# Fitting a nanobody to an AraC/XylS-type helix-turn-helix domain

A helical protein surface that mixes charged and oily side chains poses a chemical problem. A binder gains by covering the oily ones, but each polar group it strips of water needs a new partner. The target here was an HTH AraC/XylS-type domain-containing protein from Blastocatellia bacterium AA13, and the binder was a nanobody with three binding loops, CDR1 to CDR3. Nothing below was measured: all structures and outcomes are computed predictions.

Target sequence: MDHRIQRAVQFIEANYSKNISLHDLTKCANLSESHFLYLFKLEMKLSPAKYLKRSRIQKAAELLRSNEPVSIKEAMMSVGITDKSNFTRSFKAVFGVSPREYRAGIKEDQ

Starting nanobody: QVQLVESGGGLVQVGGSLRLSCVVSGSFLGFYFMGWYRQAPGKRREMVADIDSDGNRLYAGSVKGRFTISRDNAKKTSYLQMNNVKPEDTGVYYCRLINVLSYWGQGTQVTVSS

Folding the sequences together gives this model.
């Protein structure tokens, strides 16, 4: 894994709940915009935007299964997603069920 | 390249037990879930269980109390312990690694006979 792309991935993982611009990522990676986009897609198989969206969906799922009370809206907003329709669609694409169905699943203590 | 290899499928009698394993090879970055899905003939693939990076488990209602998912991060392995199996548990069981990309195993057949 190219260390410059690894730095960008680590930045996304640390900041996924905030607005992240392409400039933030290219500055972190110390690459031009075109080279960053090419290399990121080559290494990660996704665009940076898709990577960020998938990371947010995964973290939202973790919030929904936690022992602390978290509404669907709270989970969505906590990971930086403001569009409920897009959230529901993206969540179903990853987990095969709606966020509500996922939360209603039977949880077990760690 | 990330690859998933399931094992442990086969024929089991109603009320019996079976343990499925899924070994992950290759390198990837980021958080990941491990999960088990199943598909009966003529039906769509359904979630059975998953386990997140912190070890929190989630089960479909149809298997809660009978199946247990676990993971061994050092071995990059997920297990599905299937106890008290029923005819409706028959199907192809797929291991899934849920990262920013989704990776699937080839599937292992579980057949529950009376």
């Amino acid at each position: 894994m190219d260390h410059r792309i690894q730095r960008a991935v680590q930045f996304i993982e640390a900041n996924y709940s905030k607005n992240i611009s392409l400039h933030d990522l290219t500055k972190c990676a110390n690459l031009s915009e075109s080279h960053f986009l090419y290399l990121f897609k080559l290494e990660m198989k996704l665009s940076p935007a898709k990577y960020l969206k998938r990371s947010r969906i995964q973290k939202a799922a973790e919030l929904l299964r936690s022992n602390e009370p978290v509404s669907i809206k709270e989970a969505m907003m906590s990971v930086g997603i403001t569009d409920k329709s897009n959230f529901t669609r993206s969540f179903k694409a990853v987990f095969g069920v709606s966020p509500r169905e996922y939360r209603a699943g039977i949880k077990e203590d760690q | 390249q990330v690859q998933l290899v399931e094992s442990g499928g086969g024929l089991v009698q109603v009320g019996g037990s079976l343990r499925l394993s899924c070994v992950v090879s290759g390198s990837f970055l980021g958080f990941y879930f491990m999960g088990w899905y199943r598909q009966a003939p003529g039906k769509r693939r359904e979630m059975v269980a998953d386990i997140d990076s912190d070890g929190n488990r989630l089960y479909a209602g149809s298997v809660k109390g009978r199946f247990t998912i676990s993971r061994d991060n050092a071995k990059k392995t997920s297990y599905l312990q299937m106890n008290n199996v029923k005819p409706e548990d028959t199907g192809v069981y797929y291991c899934r690694l849920i990262n920013v990309l989704s990776y699937w195993g080839q599937g292992t057949q579980v057949t529950v006979s009376s």

Residues are numbered sequentially along each chain, not by an antibody scheme. Every mutation was in the binder and was made on the best design so far, initially the starting nanobody, which had no reliably modelled position on the target.

## 1. F31Q and D52W

The first variant made CDR1's Phe31 polar and CDR2's Asp52 aromatic. Neither had known contacts. Modelling suggested that the binder lost affinity. It still had no dependable pose, so the cause remained unclear.

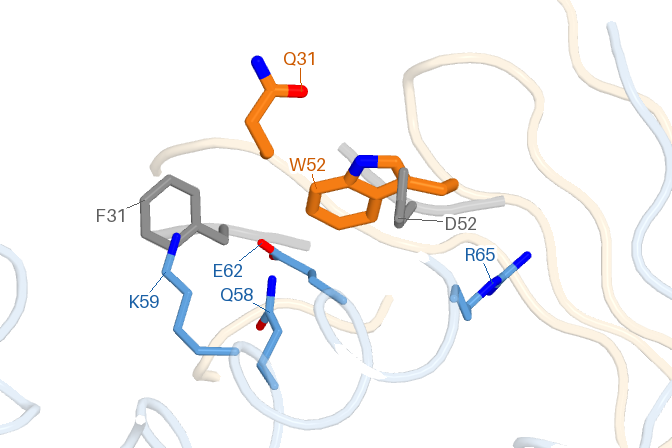
F31Q and D52W with target Gln58, Lys59, Glu62 and Arg65; close-ups show old side chains in gray, new ones in orange and target residues in blue. The close-ups each come from a single predicted structure, whose polar contacts are dashed; the text goes by what most predictions agree on, which may be fewer bonds.

## 2. F31Q and Y59V

F31Q was next paired with a smaller residue for CDR2's Tyr59, again with no earlier contacts to compare. Predicted binding was about unchanged. Gln31 made a backbone hydrogen bond to target Gln58, while Val59 bonded backbone to backbone with target Ile106 and lay against Glu108. These contacts brought no evident advantage, and the mutations were dropped.

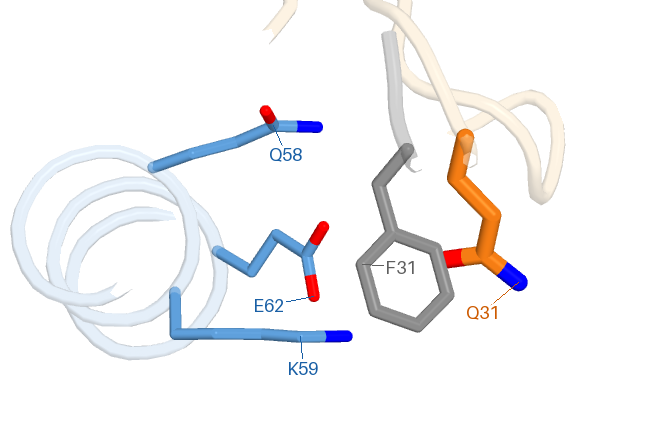
F31Q with target Gln58, Lys59 and Glu62.

## 3. N56R

CDR2's Asn56, which had no established partner, became a long, positive arginine. With N56R in place, the binder appeared in modelling to match the starting design. Its placement stayed uncertain, and the mutation was not kept.

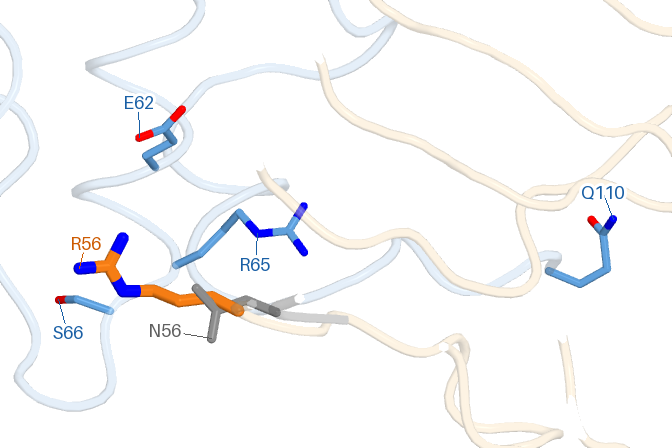
N56R with target Glu62, Arg65, Ser66 and Gln110.

## 4. V100D

This mutation put a negative charge in place of CDR3's Val100, whose contacts were unknown. The variant was predicted to rank below the starting design as a binder. Aspartate is costly to bury, but without a trustworthy pose that explanation was only a guess.

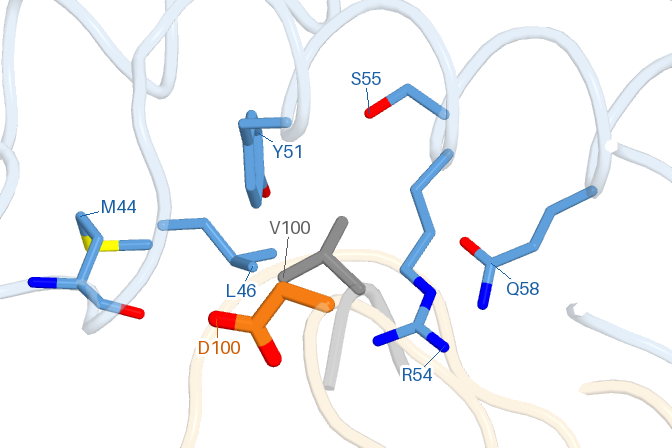
V100D with target Met44, Leu46, Tyr51, Arg54, Ser55 and Gln58.

## 5. L29N, F31V and N99V

CDR1 gave up two large hydrophobic residues and CDR3 gained a small one, all at positions without defined contacts. Carrying these mutations, the binder was impaired in predicted binding. No clear pose emerged to explain why.

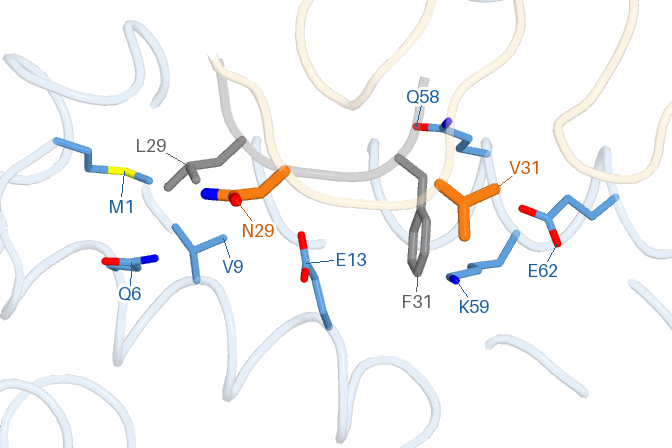
L29N and F31V with target Met1, Gln6, Val9, Glu13, Gln58, Lys59 and Glu62.

## 6. F33I, N56S and Y59G

Three side chains shrank, Phe33 in CDR1 and Asn56 and Tyr59 in CDR2, none with known partners. The binder's computed hold on the target was weaker. The pose remained unresolved, and the starting design stayed the best so far.

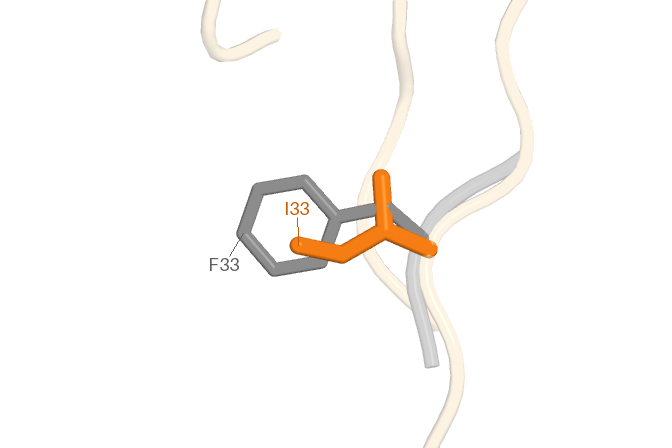
F33I, with the old binder laid onto the new pose and no target residue near enough to draw.

## 7. F33W and R57K

Phe33 grew into tryptophan, and CDR2's Arg57 became lysine. Neither original residue had defined contacts. Modelling suggested a large gain in affinity, and this variant became the best design so far.

The binder now had a well-defined pose. Trp33 packed against target Gln58, Ala61, Glu62, Arg65 and Phe95 and hydrogen-bonded to Glu62, whereas Lys57 only grazed Arg65. Tryptophan offers a broad ring plus an NH donor that phenylalanine lacks, which plausibly suited this partly oily, partly charged patch. The two mutations were not tested separately, however.

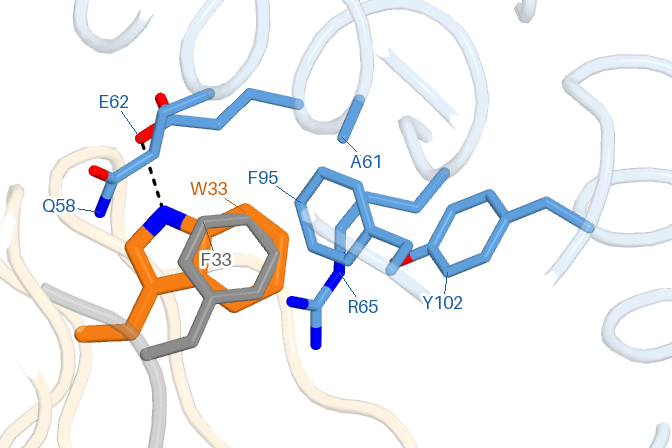
F33W with target Gln58, Ala61, Glu62, Arg65, Phe95 and Tyr102.

## 8. L29I, S53T and L58R

Binder Leu29 had packed against target Met1, Gln6, Val9 and Met44. Ser53 had hydrogen-bonded to target Lys59 and Glu62, and Leu58 had rested on target Arg65 and Ile106. In predicted binding, the triple variant was severely impaired, and it lost its defined pose. Branching near the backbone at 29 or 53 may have spoiled a close fit, or Arg58 may have been repelled by target Arg65.

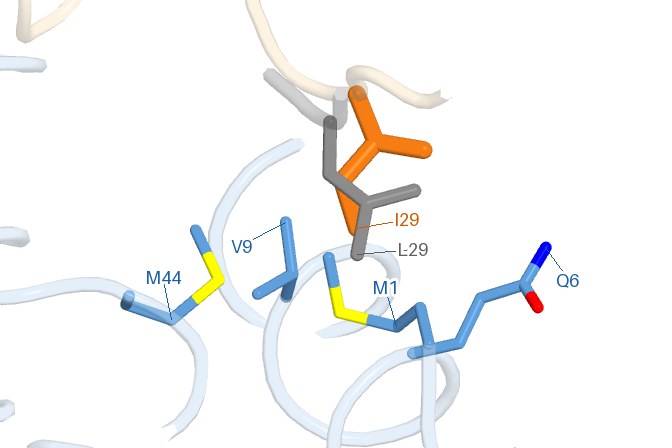
L29I with target Met1, Gln6, Val9 and Met44.

## 9. I98P

CDR3's Ile98, which made a backbone hydrogen bond to target Gln58, became proline. The binder was predicted to fall far short of the best design so far, and no reliable pose survived. Proline has no backbone NH and restricts the chain's shape, so it probably disrupted that bond or the loop presenting it.

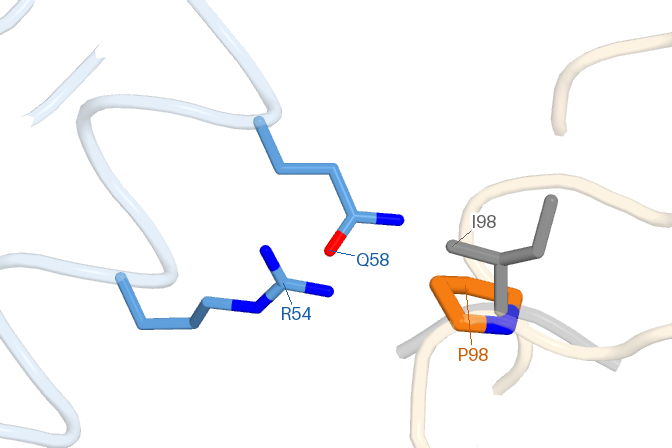
I98P with target Arg54 and Gln58, the variant laid onto the earlier pose.

## 10. F28W, Y32F and Y59H

Binder Phe28, Tyr32 and Tyr59 had only brushed target Met1, Gln58 and Asp109, respectively. With all three rings exchanged, the variant ranked far below the best design so far in predicted binding and had no settled pose. Such light contacts did not explain the loss; the rings may have supported the nanobody's own structure.

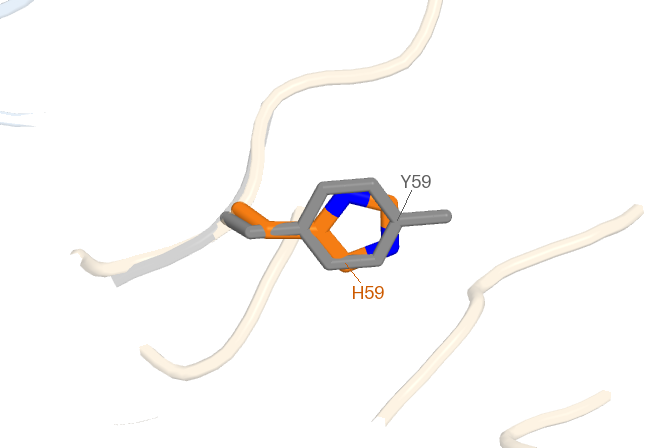
Y59H, with the variant laid onto the earlier pose and no target residue near enough to draw.

## 11. F31L

Binder Phe31 had packed against target Glu13, Tyr16 and Lys59. Carrying leucine there, the binder was greatly impaired in modelled binding, and its pose became uncertain. Since leucine is also hydrophobic, the site probably needed the size and flat face of a ring to lie against the tyrosine and the two long charged side chains.

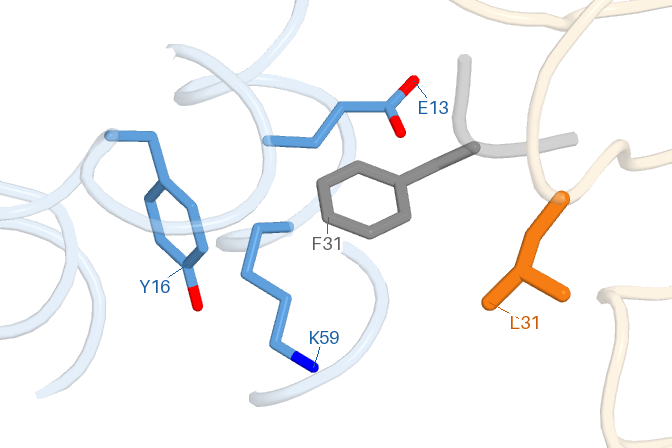
F31L with target Glu13, Tyr16 and Lys59.

## 12. N56R

N56R returned on the newer design, where Asn56 made a backbone hydrogen bond to target Arg65 and packed against Ser66. The binder's predicted hold was much weaker. Arg56 kept the bond but lost the packing, and Trp33 traded contact with target Gln58 for Tyr102. These modest changes did not account for so large a drop.

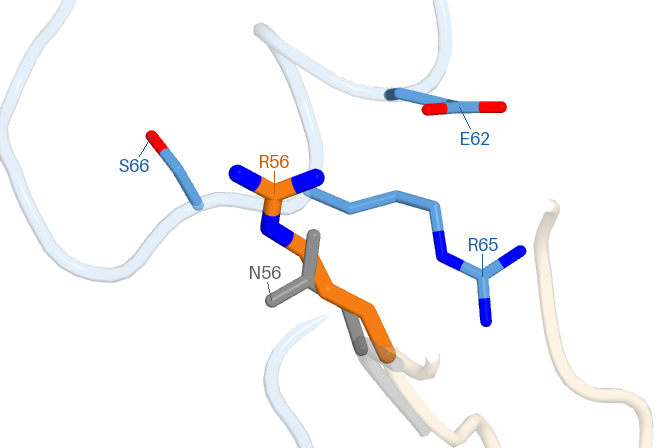
N56R with target Glu62, Arg65 and Ser66.

## 13. F31I, D52L and S53N

Binder Phe31 had covered target Glu13, Tyr16 and Lys59, and Ser53 had bonded to Lys59 and Glu62. Asp52 had formed a salt bridge with target Arg65 while lying close to the like-charged Glu62. Modelling suggested that the binder lost much of its affinity, along with its pose. Removing the ring at 31 could have sufficed, as variant 11 implied, though disturbing the polar network may have contributed.

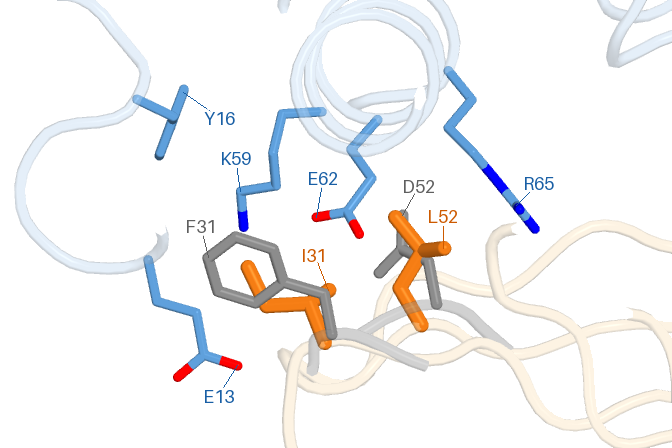
F31I and D52L with target Glu13, Tyr16, Lys59, Glu62 and Arg65, the variant laid onto the earlier pose.

## 14. K57Y and L58I

Binder Lys57 had scarcely reached target Arg65, while Leu58 had packed on Arg65 and Ile106. Predicted binding was sharply impaired, leaving no dependable pose. Isoleucine branches closer to the backbone than leucine and may have fitted poorly, but the bulky Tyr57 could also have been responsible.

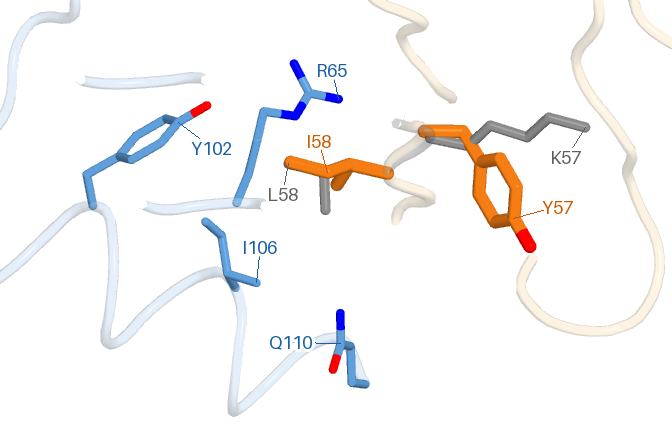
K57Y and L58I with target Arg65, Tyr102, Ile106 and Gln110, the variant laid onto the earlier pose.

## 15. L58E

Here Leu58 alone, still lying on target Arg65 and Ile106, became glutamate. In modelling, the binder appeared to underperform the best design so far by a wide margin and could not be placed reliably. Although glutamate could in principle pair with arginine, this spot seemed to need nonpolar packing against the isoleucine and the arginine's carbon chain.

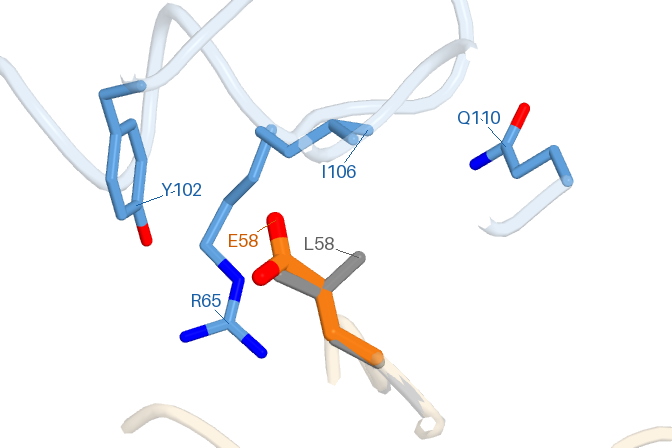
L58E with target Arg65, Tyr102, Ile106 and Gln110, the variant laid onto the earlier pose.

## 16. N56R, K57P and I98L

Binder Asn56 had contacted target Arg65 and Ser66, Lys57 had grazed Arg65, and Ile98 had bonded through its backbone to Gln58. The variant was predicted to rank above the best design so far as a binder, and all three mutations were carried forward.

Leu98 kept the backbone bond. Arg56 only skimmed target Glu62, Arg65 and Ser66, Pro57 grazed Arg65, and Asp52 lost its packing and salt bridge with Arg65. These contacts did not explain the gain. Proline may have stiffened CDR2, or leucine may have fitted better; either way, the effect of N56R seemed to depend on the accompanying mutations.

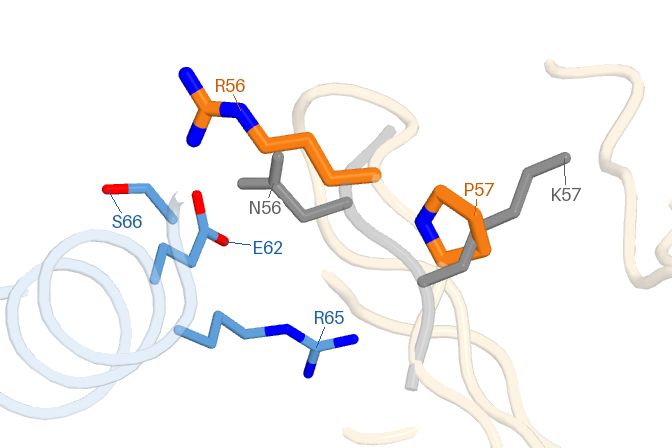
N56R and K57P with target Glu62, Arg65 and Ser66.

## 17. W33L

Binder Trp33 had touched target Gln58, Ala61, Glu62, Arg65 and Phe95, with a hydrogen bond to Glu62. Carrying W33L, the binder was impaired in computed binding.

Leu33 packed only against Phe95, and the pose shifted, taking Leu29 off target Gln6, Val9 and Met44. Binder Phe31 gained contact with Glu62, Asp50 bonded to Tyr102, and Asp52 regained its salt bridge, but these did not compensate. The large indole ring probably helped seat the whole binder.

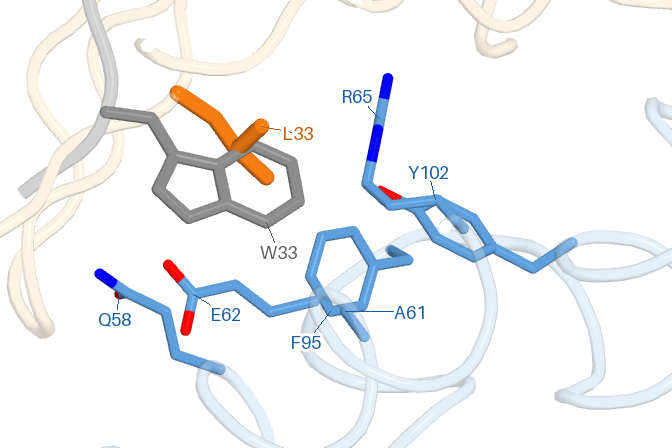
W33L with target Gln58, Ala61, Glu62, Arg65, Phe95 and Tyr102.

## 18. P57D, L98I and L101D

Binder Pro57 had grazed target Arg65, Leu98 had made the backbone bond to Gln58, and CDR3's Leu101 had packed on Lys45. The variant's modelled hold on the target was far weaker.

Neither aspartate found a steady partner, and Ile98 merely brushed Arg65. In a shifted pose, binder Phe31 gained a backbone bond to target Gln58 and Leu58 reached Asn67, while Leu29 and Trp33 lost some packing. Isoleucine at 98 had been tolerated earlier, which cast suspicion on the new charges without proving them responsible.

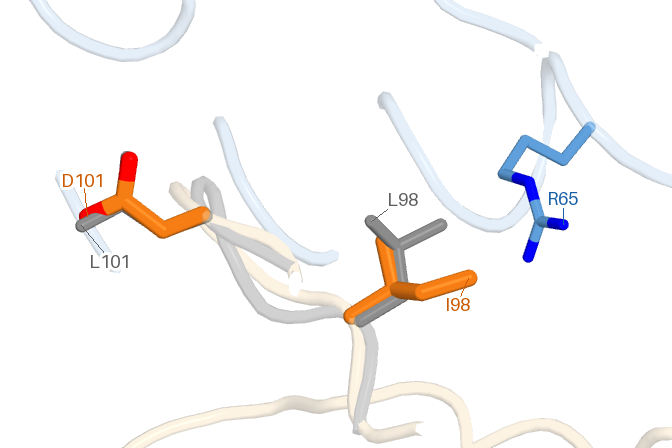
L98I and L101D with target Arg65, the old binder laid onto the new pose.

## 19. V100G

Binder Val100 had packed against target Leu46, Tyr51 and Arg54 and made a backbone hydrogen bond to Arg54. Modelling suggested that, with this side chain removed, the binder gained affinity, and the mutation was kept.

Gly100 made backbone bonds to both Arg54 and Gln58. Elsewhere, binder Phe31 and framework Gly61 gained backbone bonds to target Glu13 and Asp109, respectively, and Asp52 recovered its salt bridge with Arg65, although Trp33 lost contact with Gln58. Glycine's small size and flexibility probably let the loop settle closer, outweighing the lost packing.

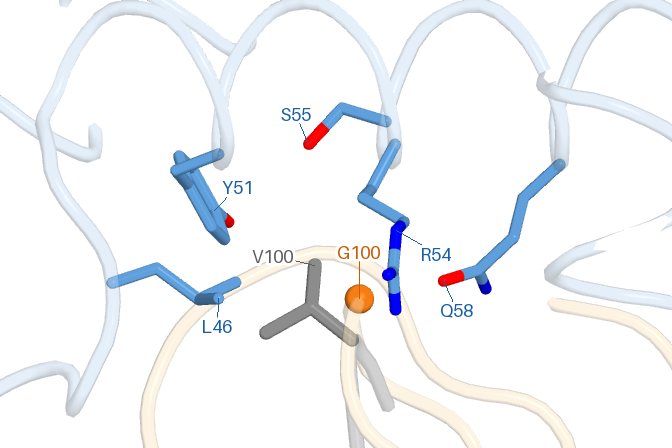
V100G with target Leu46, Tyr51, Arg54, Ser55 and Gln58.

## What this target wants from a binder

Variant 19 was the best design overall, with a confidently modelled interface and far better predicted binding than the start. It carried F33W, N56R, R57P, I98L and V100G.

Final nanobody: QVQLVESGGGLVQVGGSLRLSCVVSGSFLGFYWMGWYRQAPGKRREMVADIDSDGRPLYAGSVKGRFTISRDNAKKTSYLQMNNVKPEDTGVYYCRLLNGLSYWGQGTQVTVSS

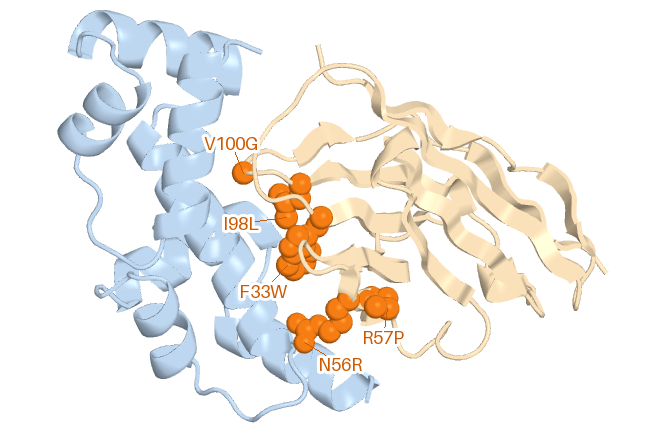
The whole final complex, with the target in pale blue, the binder in pale orange and side chains that differ from the start as orange spheres.

The predictions favored two aromatic anchors in CDR1: Trp33 against target Ala61, Glu62, Arg65 and Phe95, and Phe31 against Glu13, Tyr16 and Lys59. Leucines supplied further packing, with binder position 29 on target Met1, Gln6, Val9 and Met44, position 58 on Arg65 and Ile106, position 98 on Gln58, Val94 and Phe95, and position 101 on Lys45 and Leu46. Of these four, only Leu58 was replaced on its own by a residue other than its original.

In the favored design, short polar CDR2 residues met the target's charges. Asp50 and Asp52 paired with target Arg65, Asp54 paired with Lys59, and Ser53 bonded to Lys59 and Glu62, though none was tested alone. In CDR3, the predictions favored a backbone free to bond with target Arg54 and Gln58, helped by glycine at 100.

They disfavored replacing either aromatic anchor with leucine, introducing proline at 98, or placing an acid at 58 or 100. Arginine at 56 fared well only alongside Pro57 and Leu98, so the predictions supported keeping those three together.